The target is an ArsR family transcriptional regulator from Terriglobus.

Target sequence: MRKPAAAEHLRQQCVPIFAALGDATRLSLMSKLGEEGEQSIQSLTQSTSVTRQAVTKHLHVLQRAGLVRCREQGRERHYGLAPNSLDSVRDYLEVIAQHWDETLLRLKAHAERK

Starting minibinder sequence: MSEYEREILEAAESKGIEEAIEKAEKIVERIREDEEAEEDFGGMIRRVVRRLRRSSGSSSSSNTALLLIIYIFSKFMELLEEEEEEEE

Predicted starting complex, target first:
Amino acid sequence: MRKPAAAEHLRQQCVPIFAALGDATRLSLMSKLGEEGEQSIQSLTQSTSVTRQAVTKHLHVLQRAGLVRCREQGRERHYGLAPNSLDSVRDYLEVIAQHWDETLLRLKAHAERK
Amino acid sequence: MSEYEREILEAAESKGIEEAIEKAEKIVERIREDEEAEEDFGGMIRRVVRRLRRSSGSSSSSNTALLLIIYIFSKFMELLEEEEEEEE
Repeated sequence: MRKPAAAEHLRQQCVPIFAALGDATRLSLMSKLGEEGEQSIQSLTQSTSVTRQAVTKHLHVLQRAGLVRCREQGRERHYGLAPNSLDSVRDYLEVIAQHWDETLLRLKAHAERK
Repeated sequence: MSEYEREILEAAESKGIEEAIEKAEKIVERIREDEEAEEDFGGMIRRVVRRLRRSSGSSSSSNTALLLIIYIFSKFMELLEEEEEEEE
């Protein structure tokens, strides 16, 4: 019987969101966009300890995950939260919560092996 | 409401997202060492999400709480993925 298969499927469905949001800098960018709204890469960079090039790379990861969108305004690119991006995060959390018992069984199996 | 749910919500009210993340990492470690909390983590997620849905305003702390919860879960799942990669 393959109980771990359900936990594996849950991880596969959530990986793009977790990959995008499992990084402290990308979480900080999402938070700033949610609090302050659409803004330039230069404005976002001021709130981080990394280069503008690194911020741009992080924003591309978030964009590929569907969490932010880019709009050109004059000579600058501006980024904001994609429509319903936080609703999507909430929906994935509910999926996780519904399947947690299966995920936990897999984690317990690993812990007992150690 | 468990102590961990309250701590997550309080972390979301930190002055900066970096402080909130540090608090979330400490919460992750405590939950992982607490077998009862680890078993109830799905319930904690559902209860916090339901509370945040009832807050229909544009609260920045509720958005931060959602992000912190997904960050906490991501750290749990990173350990599982690392163990699978090591089990060639």

All structures and binding effects described here were computed, and only experiments could confirm them.

The first candidate carried E38Y, R46Q and Y71H. On the binder, E38 had made a backbone hydrogen bond with target W100, R46 had grazed A97, and Y71 had covered G22, D23, A24 and L27. Predicted affinity was lower. Y38 lost the hydrogen bond, Q46 settled against A97, and H71 bonded to the L21 backbone but left D23 and A24. The smaller ring may have covered this patch less well.

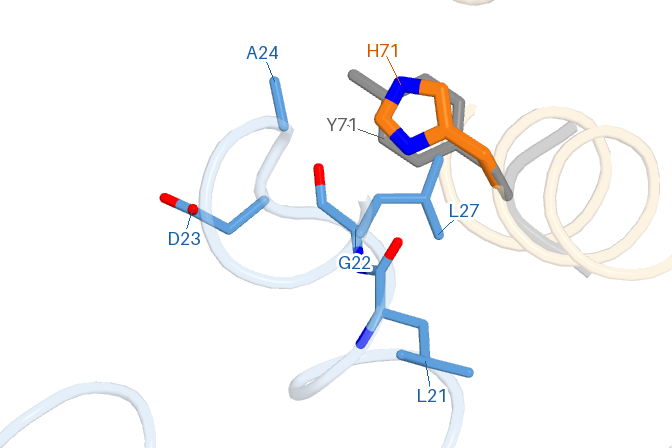
Y71H near target L21, G22, D23, A24 and L27, with the old side chain gray, the new one orange and target residues blue. These views use one predicted model apiece and draw its polar contacts as dashes; the description keeps to bonds found in a majority of the models.

Next came S60K, S62K and F73Y in helix 4. S60 had touched target E35, S62 had no steady partner, and F73 had lain against F18, I96 and W100. This candidate was predicted to bind more tightly and became the parent sequence. K60 formed a salt bridge with E35, K62 stayed free, and Y73 kept the phenylalanine's partners. The charge pair was a plausible contributor, though it was not tested alone.

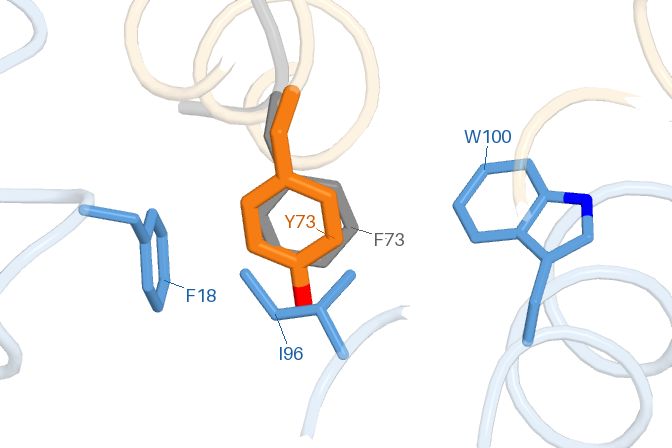
F73Y with target F18, I96 and W100.

E39R, S74D and L79I changed a glutamate that met target L104 and paired with K108, a serine on F18, and a leucine on L107. Modelled binding was weaker. R39 lost the salt bridge, I79 lost L107, and D74 sat against F18 and G22. Reversing a paired charge and placing a carboxylate beside a hydrophobic ring could both have hurt.

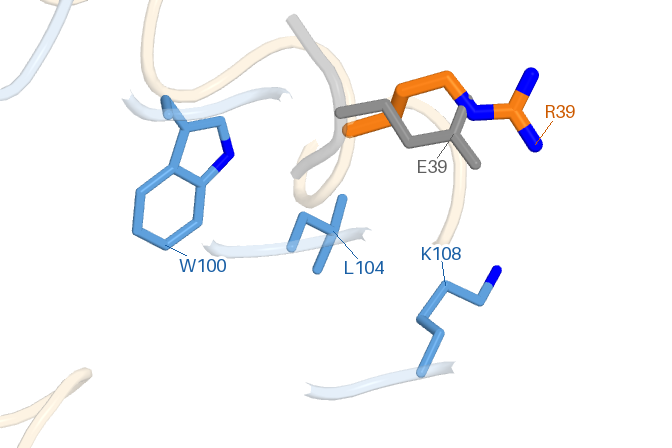
E39R with target W100, L104 and K108.

I27A shortened a binder residue in helix 2 that had no steady target contact. Predicted affinity fell. The alanine made no contact either, so the interface offered no explanation; the isoleucine may have supported the binder's own fold.

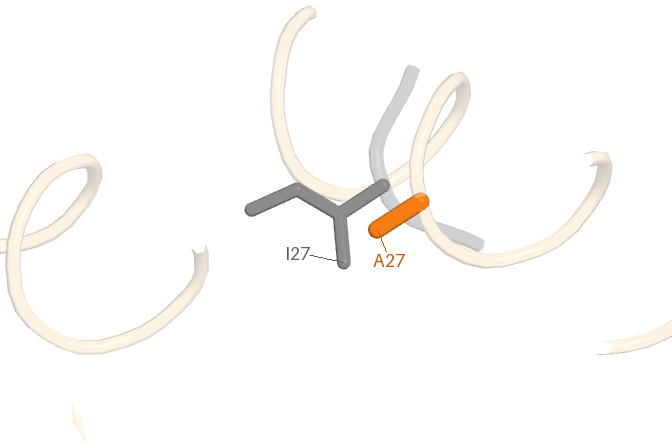
I27A, with no target residue close enough to draw.

I70T altered a helix 4 residue nestled among target F18, L21, V89, Y92 and L93. Predicted affinity was essentially unchanged, and the parent sequence was retained. T70 kept only F18 and L21, while binder S74 gained a hydrogen bond to the F18 backbone, perhaps offsetting the lost packing.

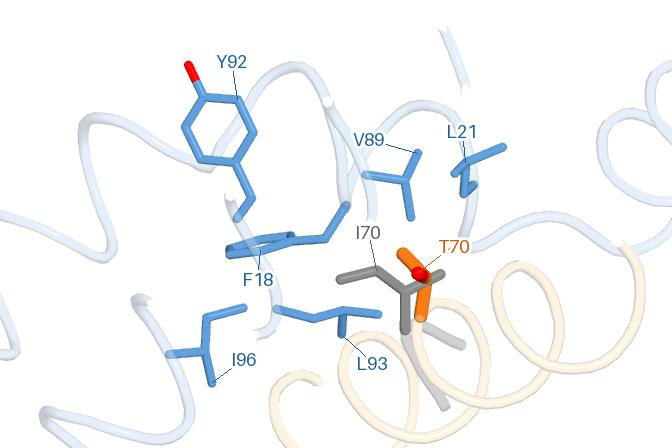
I70T among target F18, L21, V89, Y92, L93 and I96.

D40L replaced a helix 3 aspartate with no lasting hold on the target. The candidate was predicted to bind more weakly. L40 found no partner, and elsewhere binder V49 lost target R90, but the contacts gave no clear cause.

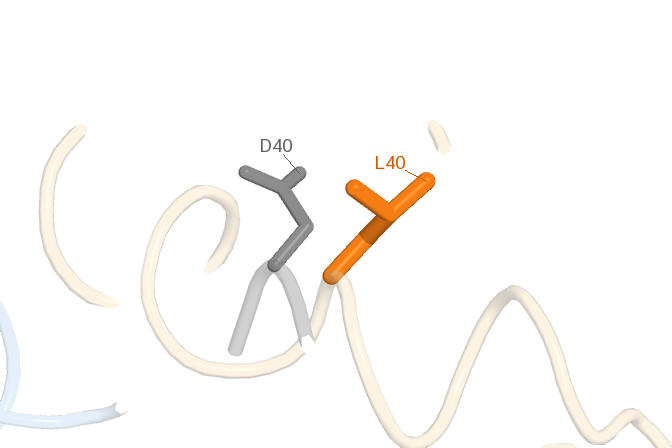
D40L, with no target residue within drawing range.

E39W, I69K and L79E were then combined. E39 had engaged target L104 and K108, I69 had touched L93, and L79 had touched L107. Predicted affinity was far lower, and the binder could not be placed reliably. Removing a salt bridge while setting charges against leucines probably undermined the interface.

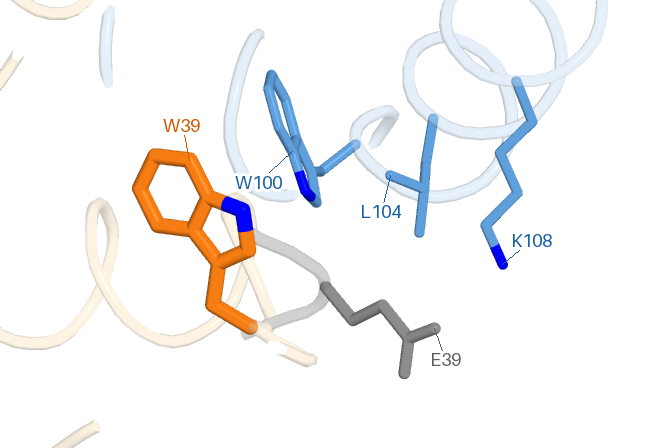
E39W near target W100, L104 and K108, with the variant superimposed on the earlier design's pose.

Another candidate carried I17S, K60S, Y71F and Y73F. Binder I17 had rested on target S28 and S31, K60 had paired with E35, Y71 had covered G22, D23 and L27, and Y73 had met F18, I96 and W100. It was predicted to bind much more weakly. S17 hydrogen-bonded to S28 but lost S31, the salt bridge vanished, and the phenylalanines at 71 and 73 let go of D23 and W100, respectively. These scattered losses may have added up.

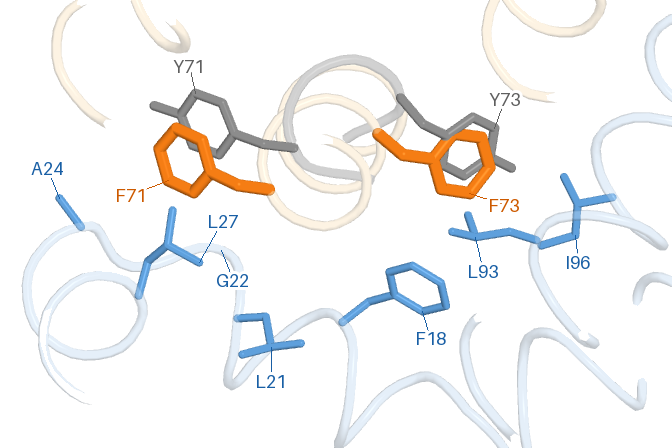
Y71F and Y73F with target F18, L21, G22, A24, L27, L93 and I96.

I70T returned alongside I8M, R46G and L52V. Binder I8 and L52 had no steady partners, R46 had leaned on target A97, and I70 had occupied the hydrophobic patch around F18 and L21. Predicted affinity rose, making this the parent sequence. T70 touched F18, L21 and V89, G46 only skimmed the target, and M8 and V52 stayed clear. New backbone hydrogen bonds linked binder E39 to W100 and binder K60 to E35. Since I70T alone had been neutral, the gain presumably needed the other edits, perhaps through a shift in how the helices sat.

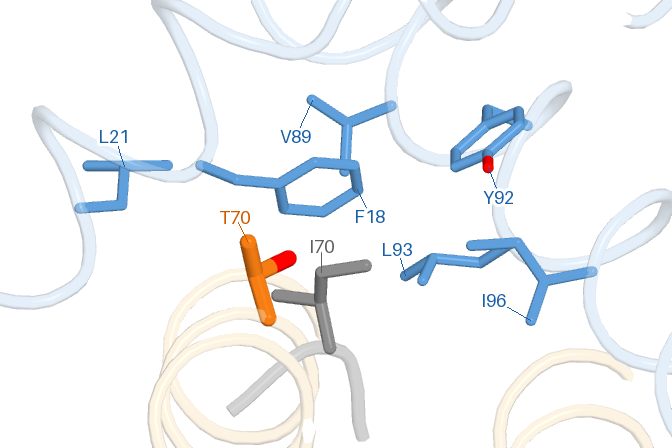
I70T with target F18, L21, V89, Y92, L93 and I96.

F41L, Y71W, K75P and L80F followed. F41 and L80 had both touched target W100, Y71 had covered G22, D23 and L27, and K75 had lain on G22. Computed affinity dropped sharply. L41 kept W100 and W71 added A24, but P75 lost contact and F80 only brushed the target. Proline, which cannot donate a backbone hydrogen bond, may have distorted helix 4.

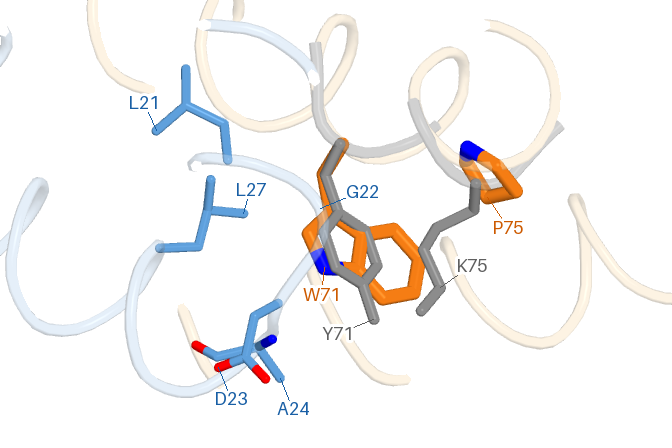
Y71W and K75P beside target L21, G22, D23, A24 and L27.

I17D, F41E and L67E put acids where the binder had touched target S28 and S31 (I17), W100 (F41), and L21, L27, M30 and L86 (L67). Predicted binding was far weaker, with no dependable placement on the target. Stripping water from carboxylates to bury them against a largely nonpolar surface was the likely cost.

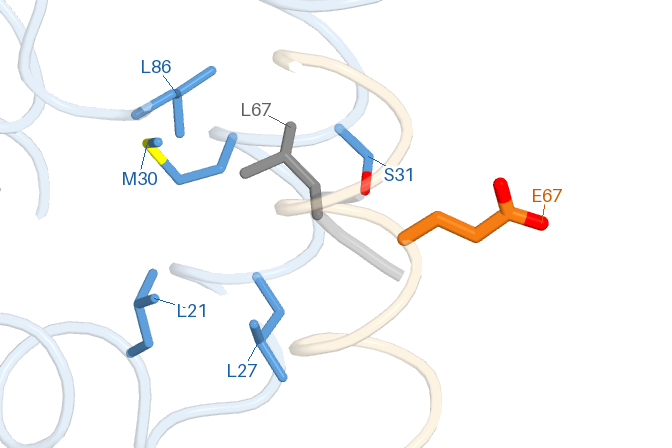
L67E with target L21, L27, M30, S31 and L86.

R53H, N63A and L80R came next. R53 had lain along target R90 and paired with E94, N63 had touched L86, and L80 had touched W100. The candidate was predicted to bind more weakly. H53 kept R90 without the salt bridge, A63 scarcely reached L86, and R80 moved to L107. Lost charge pairing and thinner packing could each have contributed.

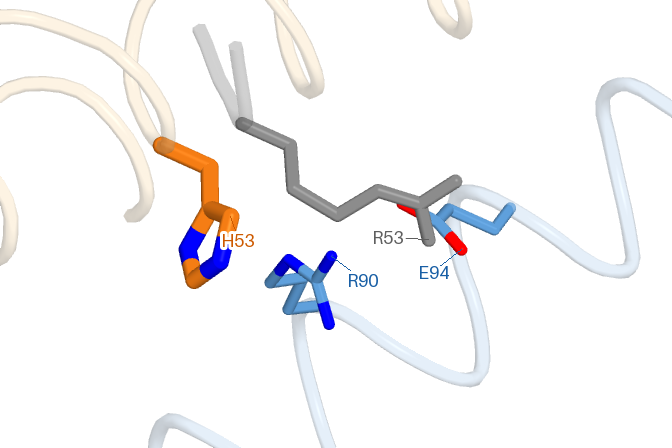
R53H with target R90 and E94.

I17T, V49T and Y73F changed binder residues resting on target S28 and S31, on L93 and E94, and on F18, L93 and I96, respectively. Predicted affinity was lower. T17 lost S31, T49 traded L93 for R90, and F73 added Y92. The threonines may have been too polar for sites that had held aliphatic side chains.

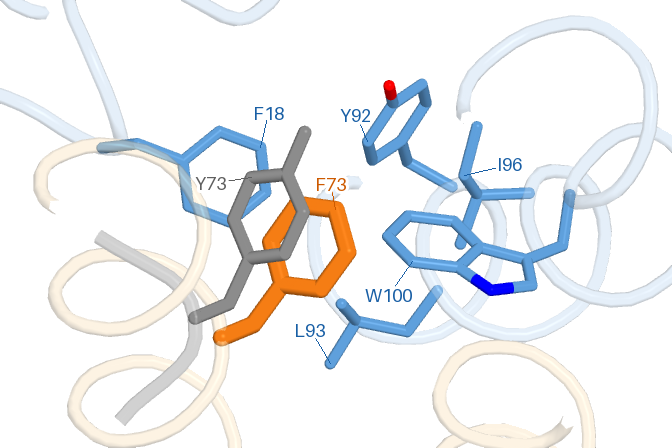
Y73F among target F18, Y92, L93, I96 and W100.

E18S, E38A, R53K and K60Q were tried together. Binder E18 and E38 had only grazed target S28 and W100, R53 had engaged R90 and E94, and K60 had bonded to the E35 backbone. Predicted affinity stayed about level, so the parent sequence stood. S18 made no steady contact, A38 and K53 made only glancing ones, and Q60 preserved the hydrogen bond. The R53 salt bridge therefore seemed dispensable in this combination.

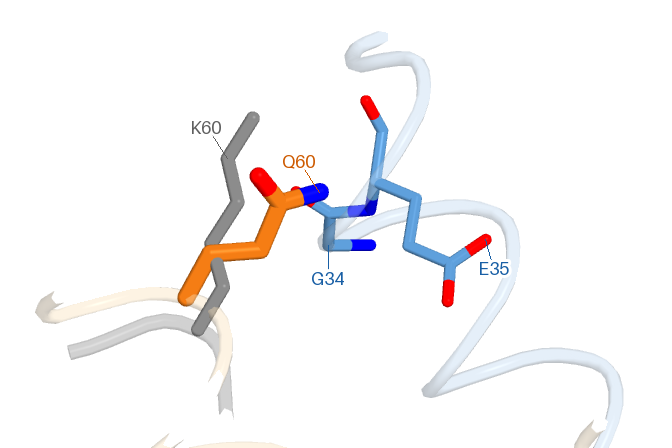
K60Q beside target G34 and E35.

E38K, D40Q, R50W and T70K altered helix 3 residues at the fringe of target W100 and E94, plus the threonine on F18, L21 and V89. This candidate was predicted to bind far more weakly, and its position on the target was uncertain. A long, charged lysine in the hydrophobic patch was the likeliest cause, though it was not isolated.

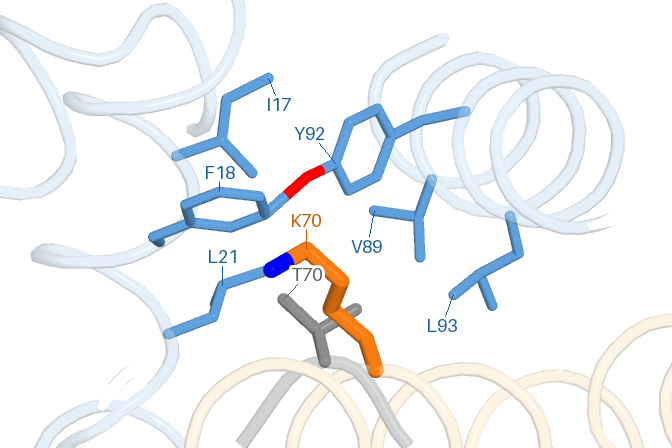
T70K with target I17, F18, L21, V89, Y92 and L93.

N63F changed a helix 4 asparagine that had touched only target L86. Predicted affinity was higher, and this became the parent sequence. F63 kept L86 and reached M30, G34 and L81, while binder R50 gained a hydrogen bond to the E94 backbone. The ring apparently filled a nonpolar pocket that the small amide had left mostly empty.

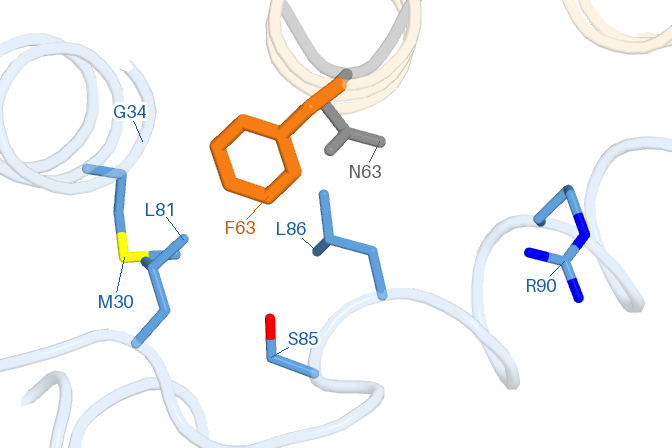
N63F among target M30, G34, L81, S85, L86 and R90.

L67F, L68Y and T70S clustered in helix 4. L67 had spanned target L21, L27, M30, S31 and L86, L68 had skimmed L27, and T70 had met F18, L21 and V89. Modelled affinity fell steeply. Y68 settled on L27, but F67 touched only M30 and V89, and S70 only L21. The rigid ring may have fitted poorly where leucine had nestled, and serine lacked threonine's methyl group for packing.

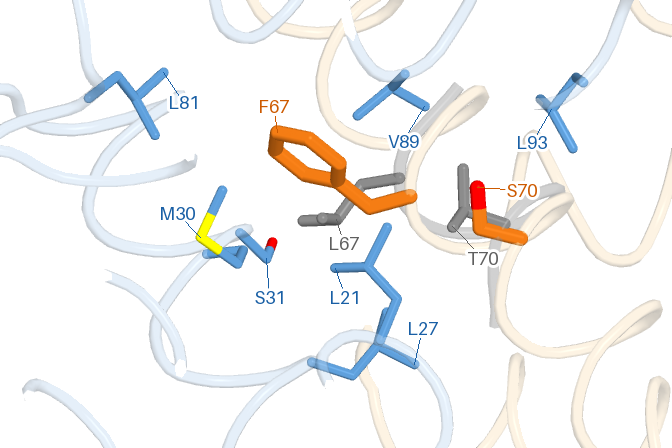
L67F and T70S with target L21, L27, M30, S31, L81, V89 and L93.

The best design carried I8M, R46G, L52V, S60K, S62K, N63F, I70T and F73Y. It was predicted to bind much more tightly than the starting sequence, with a confidently modelled interface.

Final sequence: MSEYEREMLEAAESKGIEEAIEKAEKIVERIREDEEAEEDFGGMIGRVVRRVRRSSGSSKSKFTALLLITYIYSKFMELLEEEEEEEE

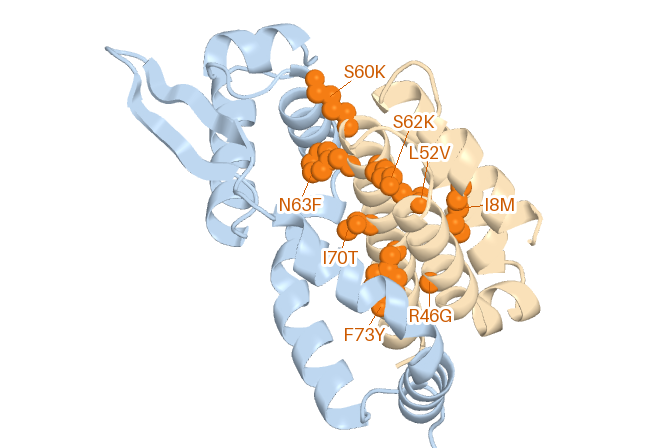
The final complex, with the target pale blue, the binder pale orange and side chains that differ from the start as orange spheres.

For this target, the predictions favored a close hydrophobic fit along binder helix 4. That meant phenylalanine at 63 against target M30, L81 and L86, the only gain traced to a single edit; leucine at 67 against L21, L27 and M30; and threonine or isoleucine at 70 against F18, L21 and V89. Tyrosines were preferred at 71, over G22 and L27, and at 73, beside F18 and Y92, although neither was tested alone. Around this core, binder I17 and I21 covered the target's A24 to S31 stretch, I45 and V49 met L93, and F41, F76 and M77 lay against W100. At the polar edges, lysine or glutamine at 60 suited target E35, and binder R50 and R53 met E94.

The predictions argued against charges at nonpolar contacts such as 41, 67, 69 and 70, polar replacements at 17, a bulky ring at 67 and proline within helix 4, though all of that evidence came from combined edits. They also favored leaving binder I27 and D40 alone, since even residues without steady target contacts could matter.